# Fitting a minibinder to a thioesterase surface

A histidine, able both to stack and to hydrogen-bond, stands beside a phenylalanine on a helix of 4-hydroxybenzoyl-CoA thioesterase from Alicyclobacillus. This enzyme is the target of a 92-residue minibinder. All structures here are computed, and every effect on binding reflects a model's assessment of the interface rather than a measurement.

Target sequence: MKSNTIRYRIRWGDTDAAGIVFYPNYFHWFDMATHEFFRSIGLTVTQLMDEGVVLPILNATSDFKMPLYYDDEVEVRSNISEVRNKSFRIDHVVVRGSDVTGLGSEWRAWVSRTGEKFAAEPIPDYVRELFGH

Starting binder: MTKEEVKQKLTDALQPEVDALAKETGLKFELEVRDNQDESEGKDLVAVWVYRYKDGKITSMMALNLLEYLKDPKDADEFIDLVIDLMDYSFN

Computed backbone of the complex, before any changes:
Amino acid sequence: MKSNTIRYRIRWGDTDAAGIVFYPNYFHWFDMATHEFFRSIGLTVTQLMDEGVVLPILNATSDFKMPLYYDDEVEVRSNISEVRNKSFRIDHVVVRGSDVTGLGSEWRAWVSRTGEKFAAEPIPDYVRELFGH
Amino acid sequence: MTKEEVKQKLTDALQPEVDALAKETGLKFELEVRDNQDESEGKDLVAVWVYRYKDGKITSMMALNLLEYLKDPKDADEFIDLVIDLMDYSFN
Repeated sequence: MKSNTIRYRIRWGDTDAAGIVFYPNYFHWFDMATHEFFRSIGLTVTQLMDEGVVLPILNATSDFKMPLYYDDEVEVRSNISEVRNKSFRIDHVVVRGSDVTGLGSEWRAWVSRTGEKFAAEPIPDYVRELFGH
Repeated sequence: MTKEEVKQKLTDALQPEVDALAKETGLKFELEVRDNQDESEGKDLVAVWVYRYKDGKITSMMALNLLEYLKDPKDADEFIDLVIDLMDYSFN
């Protein structure tokens, strides 16, 4: 199973006036972690976009376990948990030290340019292999 | 186009569609057109995020990144069309 870990230090821009993380920022971190996952397997999002492939989020969820504060340092651990014909699921675990502070999941489509329109297309076999599936 | 012009064009085109979703469903939707902060994928990316709320909580979302180098208005129009199609798919 392929996985990746990124590290992130909570900034004031991530927090409300009390220094507590505003929860939609979890989804921004998940998106960043997904991009870094693709970089870690040698298939950067920029390279995909240059080839006419985009990976829109079709649905995302999060389970917020503990509050995060300004200057906390977290790890976001990501793995591909399911691969379908034209879509995949990537899961994320947010950890501060030994504490799981949040869980995330994103369903993303494999969308490529066909003529003048983007359309969901089958995920190529080489990509499935890079995912470890 | 400049990055700010792209962001304004996206907002102008997409906000009415997001408002229509809110009217049709009776739920709160939020459009966020923002800079992408993921420096590992390159500078100055623009991203579209659409959130659906129920009872003060996010119940669904979609997002799509746009490369910084989309300089032609036609490229932005194609991206707008894609976002609109995905909104219908994502929230229905």

Each variant mutates the binder and is compared with its parent, the best design so far.

## The binder's sheet and its surroundings

What do S60P, A63L and N65Q do together? In the binder's third strand, Ser60 grazes the target's Asn59, Ala63 packs and pairs backbones with its Ile57, and Asn65 hydrogen-bonds to its His35. Predicted affinity rises sharply, and this variant becomes the parent. In a shifted pose, Pro60 rests on target Phe27 and Ala60, Leu63 covers target Pro56, and Gln65 makes only faint contacts. Better nonpolar packing may explain the gain, but no single mutation can take the credit.

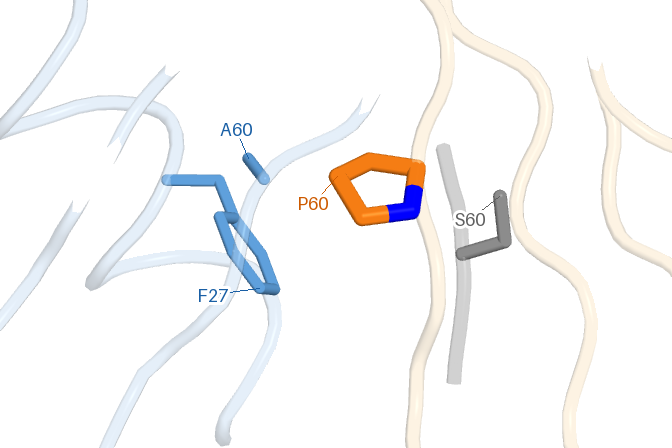
S60P beside target Phe27 and Ala60, with the old side chain in gray, the new in orange and target residues in blue. Each close-up shows one of several predicted models, with close polar atoms joined by dashes; the description keeps to bonds found in a majority of the models.

Does N36Q matter, given that Asn36 in the first strand only brushes target Asp31? Predicted affinity holds about level, and the parent stays. Gln36 also reaches target His35, but both contacts remain marginal.

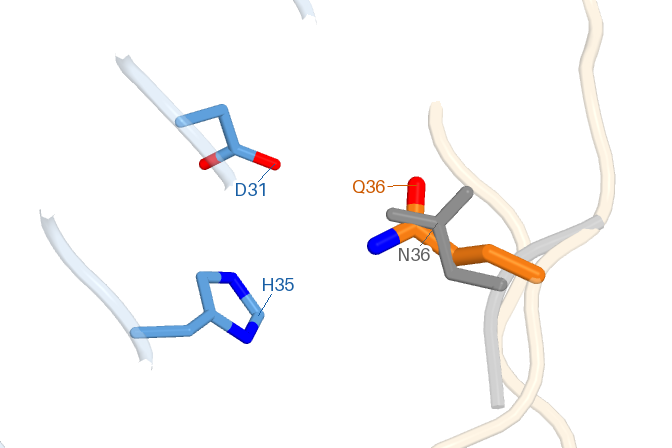
N36Q near target Asp31 and His35.

How do I58K, D75Q and E78D fare? Binder Ile58 packs against target Tyr23 and Phe27, while in the third helix Asp75 skims target Arg113 and Glu78 forms a salt bridge with it. The set is computed to be highly unfavorable, and no reliable pose emerges. A charge among aromatic rings or a shortened salt-bridge partner could each be responsible.

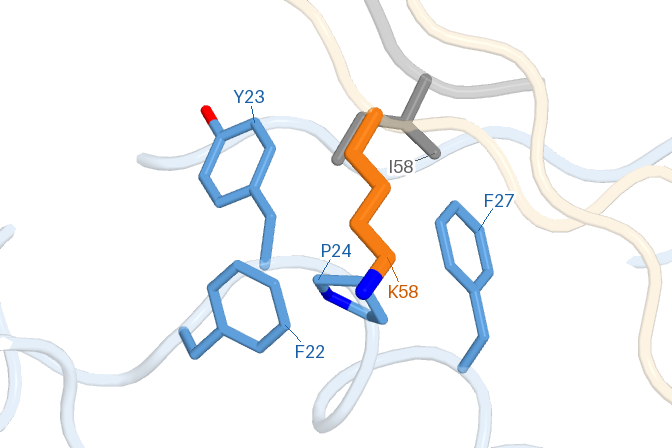
I58K overlaid on the parent's pose, near target Tyr23, Pro24 and Phe27.

What about I58F alone, at that same contact with Tyr23 and Phe27? It is predicted to destabilize the complex greatly. Phe58 keeps Tyr23 but loses Phe27, the pose moves, and binder Met62 gives up its backbone pairing with target Ile57. The ring may be too bulky to preserve the strand alignment.

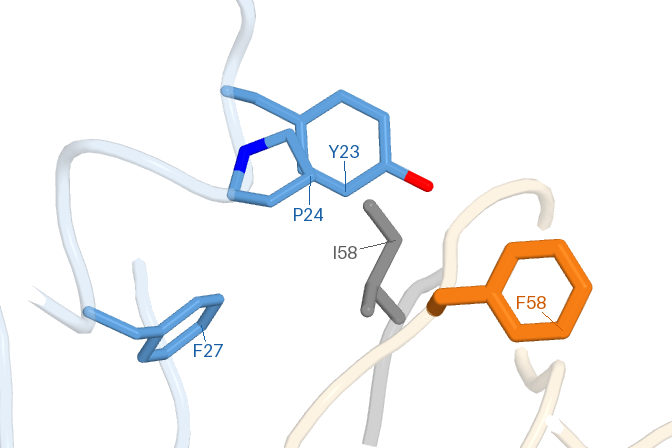
I58F with target Tyr23, Pro24 and Phe27.

## Facing the target's helices

What follows from combining E41L, Y51F and L63S? The binder's loop residue Glu41 hydrogen-bonds to target Thr44 and Thr46, Tyr51 lies on target Pro24 and hydrogen-bonds to His28, and Leu63 covers Pro56. Predicted affinity falls steeply. In the altered pose, Leu41 and Phe51 have no lasting contacts and Ser63 has only slight ones. Each mutation removes a bonding group or packing surface, so the blame cannot be apportioned.

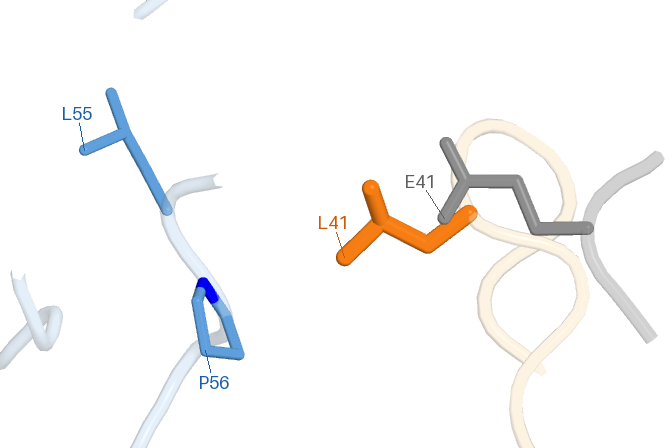
E41L, with the parent overlaid on the new pose, near target Leu55 and Pro56.

How does Y51W compare, replacing the second-strand tyrosine that meets target Pro24 and His28? It is computed to be favorable and is carried forward. Trp51 lacks the hydrogen bond but packs against Pro24, Phe27 and His28 together. Broader coverage of these rings apparently outweighs the lost bond.

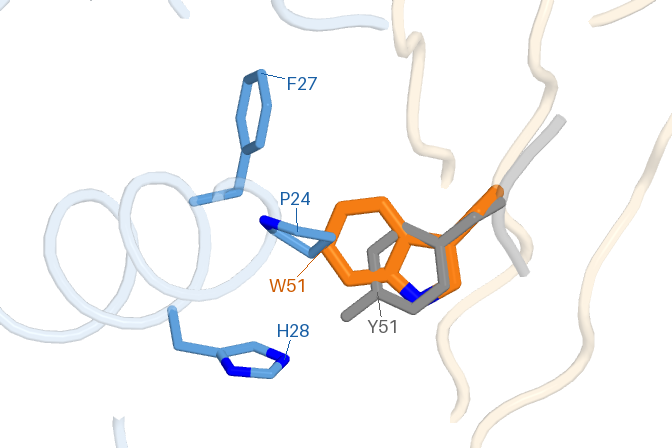
Y51W with target Pro24, Phe27 and His28.

What is the effect of E68N, where Glu68 of the second helix sits near the like-charged target Asp50? Predicted affinity drops a long way. Asn68 has no steady partner, and salt bridges vanish between binder Asp38 and target Arg39 and between binder Lys43 and Asp50. The local contacts do not explain why removing an apparent repulsion has this effect.

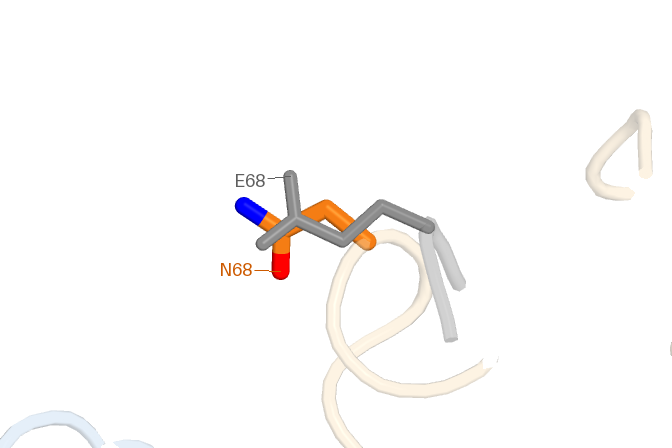
E68N, with no target residue close enough to show.

What does L45F do to the second-strand leucine lying against target Thr46 and Met49? The mutation is computed to be strongly unfavorable. Phe45 only grazes Thr46, and binder Leu63 loses target Pro56. A rigid ring seems to fit this helix less well than leucine does.

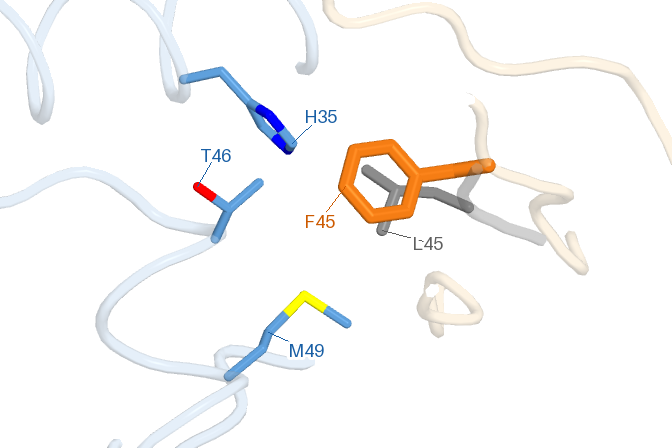
L45F near target His35, Thr46 and Met49.

## The flanks and the sheet between them

How does L82I affect a third-helix position that rests on target Phe118? Severe destabilization of the complex is predicted, with no dependable pose. Isoleucine branches closer to the backbone than leucine, which might disturb the helix or its packing.

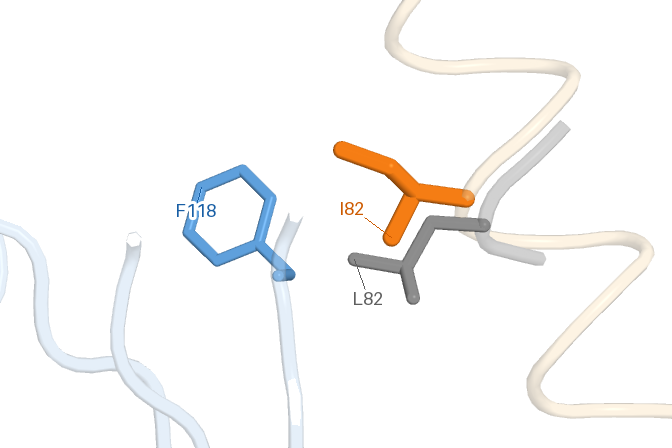
L82I overlaid on the parent's pose, beside target Phe118.

What comes of R34K, L45D and L66P together? Binder Arg34 packs against and hydrogen-bonds to target His28, Leu45 touches Thr46 and Met49, and Leu66 also meets Met49. Predicted affinity falls markedly. Lys34 keeps the packing without the bond, Asp45 hardly reaches Met49, and Pro66 still contacts it. Losing leucine's fit at position 45 could contribute, as with L45F, though proline may also distort the strand.

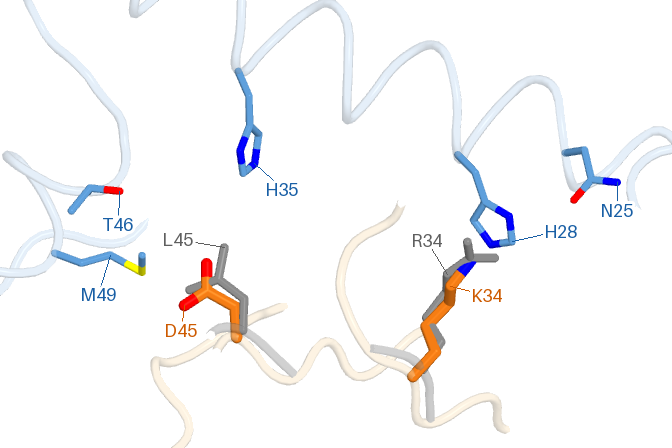
L45D and R34K near target His28, His35, Thr46 and Met49.

And L64E, at a third-strand leucine that leans on target Met49? This is predicted to stabilize the complex, giving a new parent. Glu64 retains Met49 and adds a hydrogen bond to target His35, while binder Asp38 and Leu66 gain contacts with Thr46. These additions seem to outweigh the nearby negative charge of target Asp31.

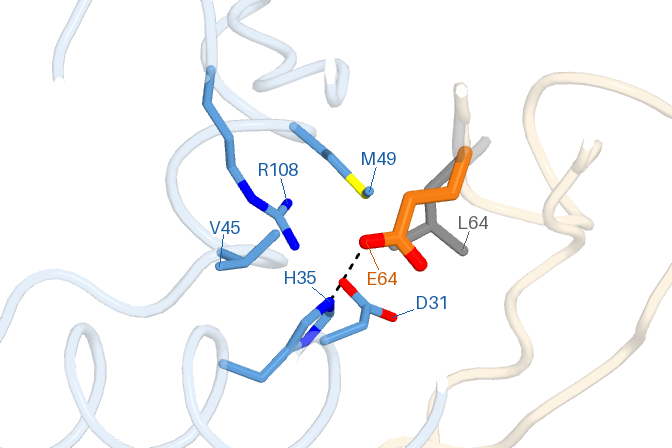
L64E among target Asp31, His35, Val45, Met49 and Arg108.

## Along the sheet's edges

What does R34H change, with Arg34 both bonded to and packed against target His28? It is computed to be roughly neutral and is not kept. His34 makes only glancing contact, suggesting that the arginine's interaction is dispensable.

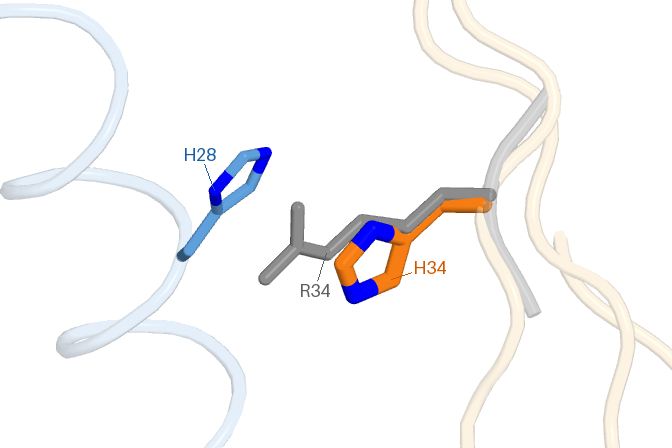
R34H beside target His28.

Does M61I register, when binder Met61 only skirts target Ile57 and Leu58? Predicted affinity scarcely moves, so the parent stands. Ile61 skirts the same pair, consistent with a peripheral role.

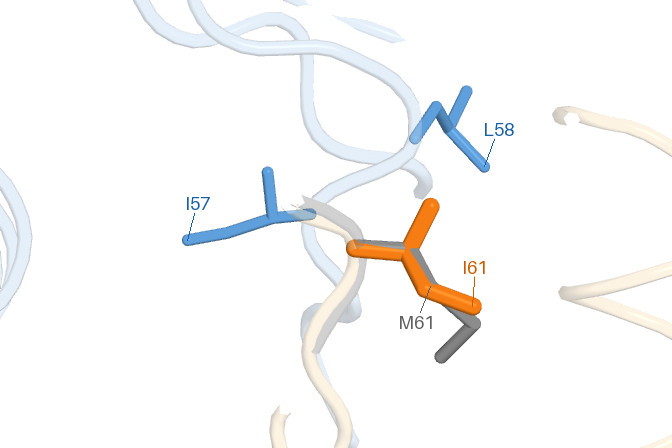
M61I near target Ile57 and Leu58.

What happens with D38H, where binder Asp38 forms a salt bridge with target Arg39 and hydrogen-bonds to Thr46? The predicted stability of the complex is essentially unchanged, and the parent remains. His38 instead hydrogen-bonds to target Asp31 and packs against it, Met32 and His35, while binder Glu41 takes up the bridge to Arg39. The exchanges appear to balance.

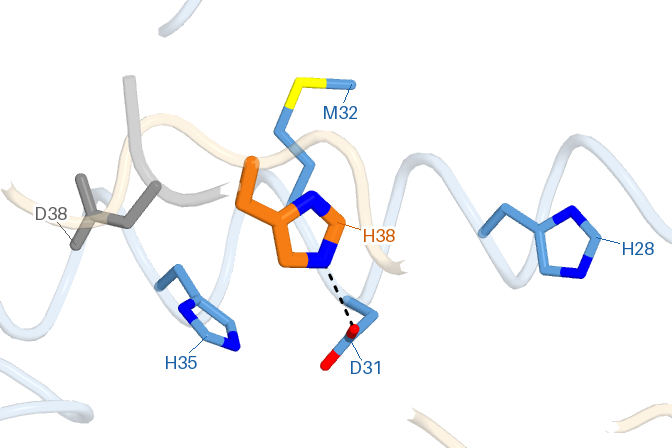
D38H, with the parent overlaid on the new pose, near target His28, Asp31, Met32 and His35.

How do E32R, E78Q and L86R play out? Binder Glu32 hydrogen-bonds to target His28, Glu78 pairs with Arg113 and touches Phe118, and Leu86 sits on Pro56. The combination is computed to be very unfavorable and yields no trustworthy pose. Reversing a charge, removing a salt bridge and putting arginine on a nonpolar patch are all plausible causes.

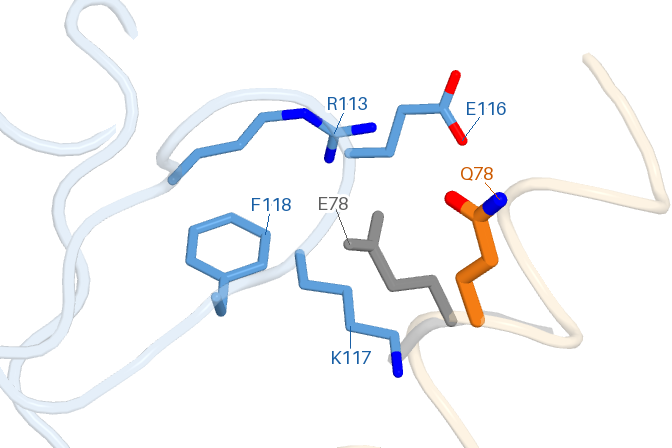
E78Q overlaid on the parent's pose, near target Arg113, Glu116, Lys117 and Phe118.

What is the result of S40Y, E41S and P60F? Binder Ser40 hydrogen-bonds to target Arg39, Glu41 does so to Thr44 and Thr46, and Pro60 rests on target Phe27 and Ala60. Predicted affinity falls, and the variant is set aside. Tyr40 packs against Arg39, Ser41 just reaches Thr46, and Phe60 adds target Ile57 to the proline's contacts. The extra packing may not repay the loop's lost hydrogen bonds, but the effects cannot be separated.

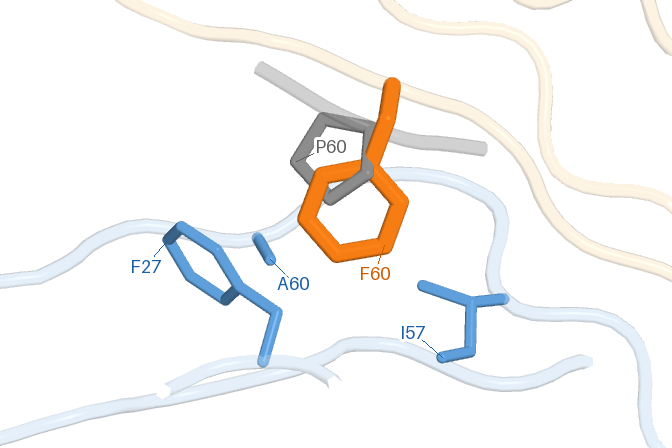
P60F with target Phe27, Ile57 and Ala60.

## What this target wants

The best design carries S60P, A63L, N65Q, Y51W and L64E. Its interface is modelled with confidence, and its predicted affinity is far above that of the starting binder.

Final binder: MTKEEVKQKLTDALQPEVDALAKETGLKFELEVRDNQDESEGKDLVAVWVWRYKDGKITPMMLEQLLEYLKDPKDADEFIDLVIDLMDYSFN

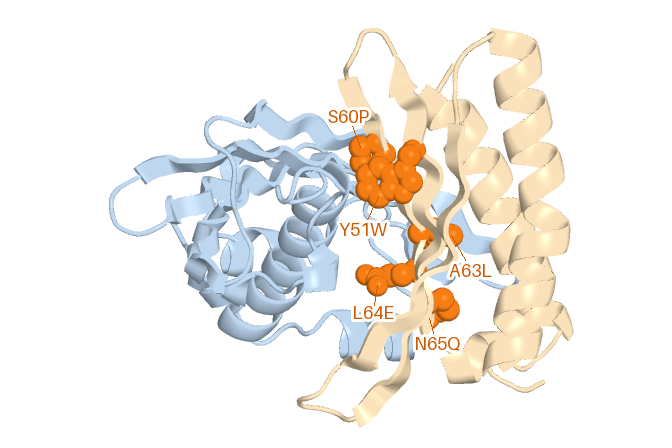
The final complex, with the target in pale blue, the binder in pale orange and mutated side chains as orange spheres.

The predictions favor broad aromatic cover over the target's Pro24, Phe27 and His28, supplied by binder Trp49 and Trp51, with Ile58 and Pro60 alongside. Binder Met62 pairs backbones with target Ile57. Leucines suit the nonpolar patches: binder positions 45 and 66 on target Met49, 63 and 86 on Pro56, and 82 on Phe118.

Among polar contacts, the predictions favor a glutamate at binder position 64 to reach target His35. Binder Glu41 at target Thr44 and Thr46, and Glu78 at Arg113, look worth keeping, although neither is tested alone. Binder positions 34, 36, 38 and 61 tolerate the single mutations tried.

The predictions argue against phenylalanine at binder positions 45 and 58, isoleucine at 82 and asparagine at 68. Matching shape appears to matter more than adding bulk, and a nearby like charge is not reason enough to replace a residue.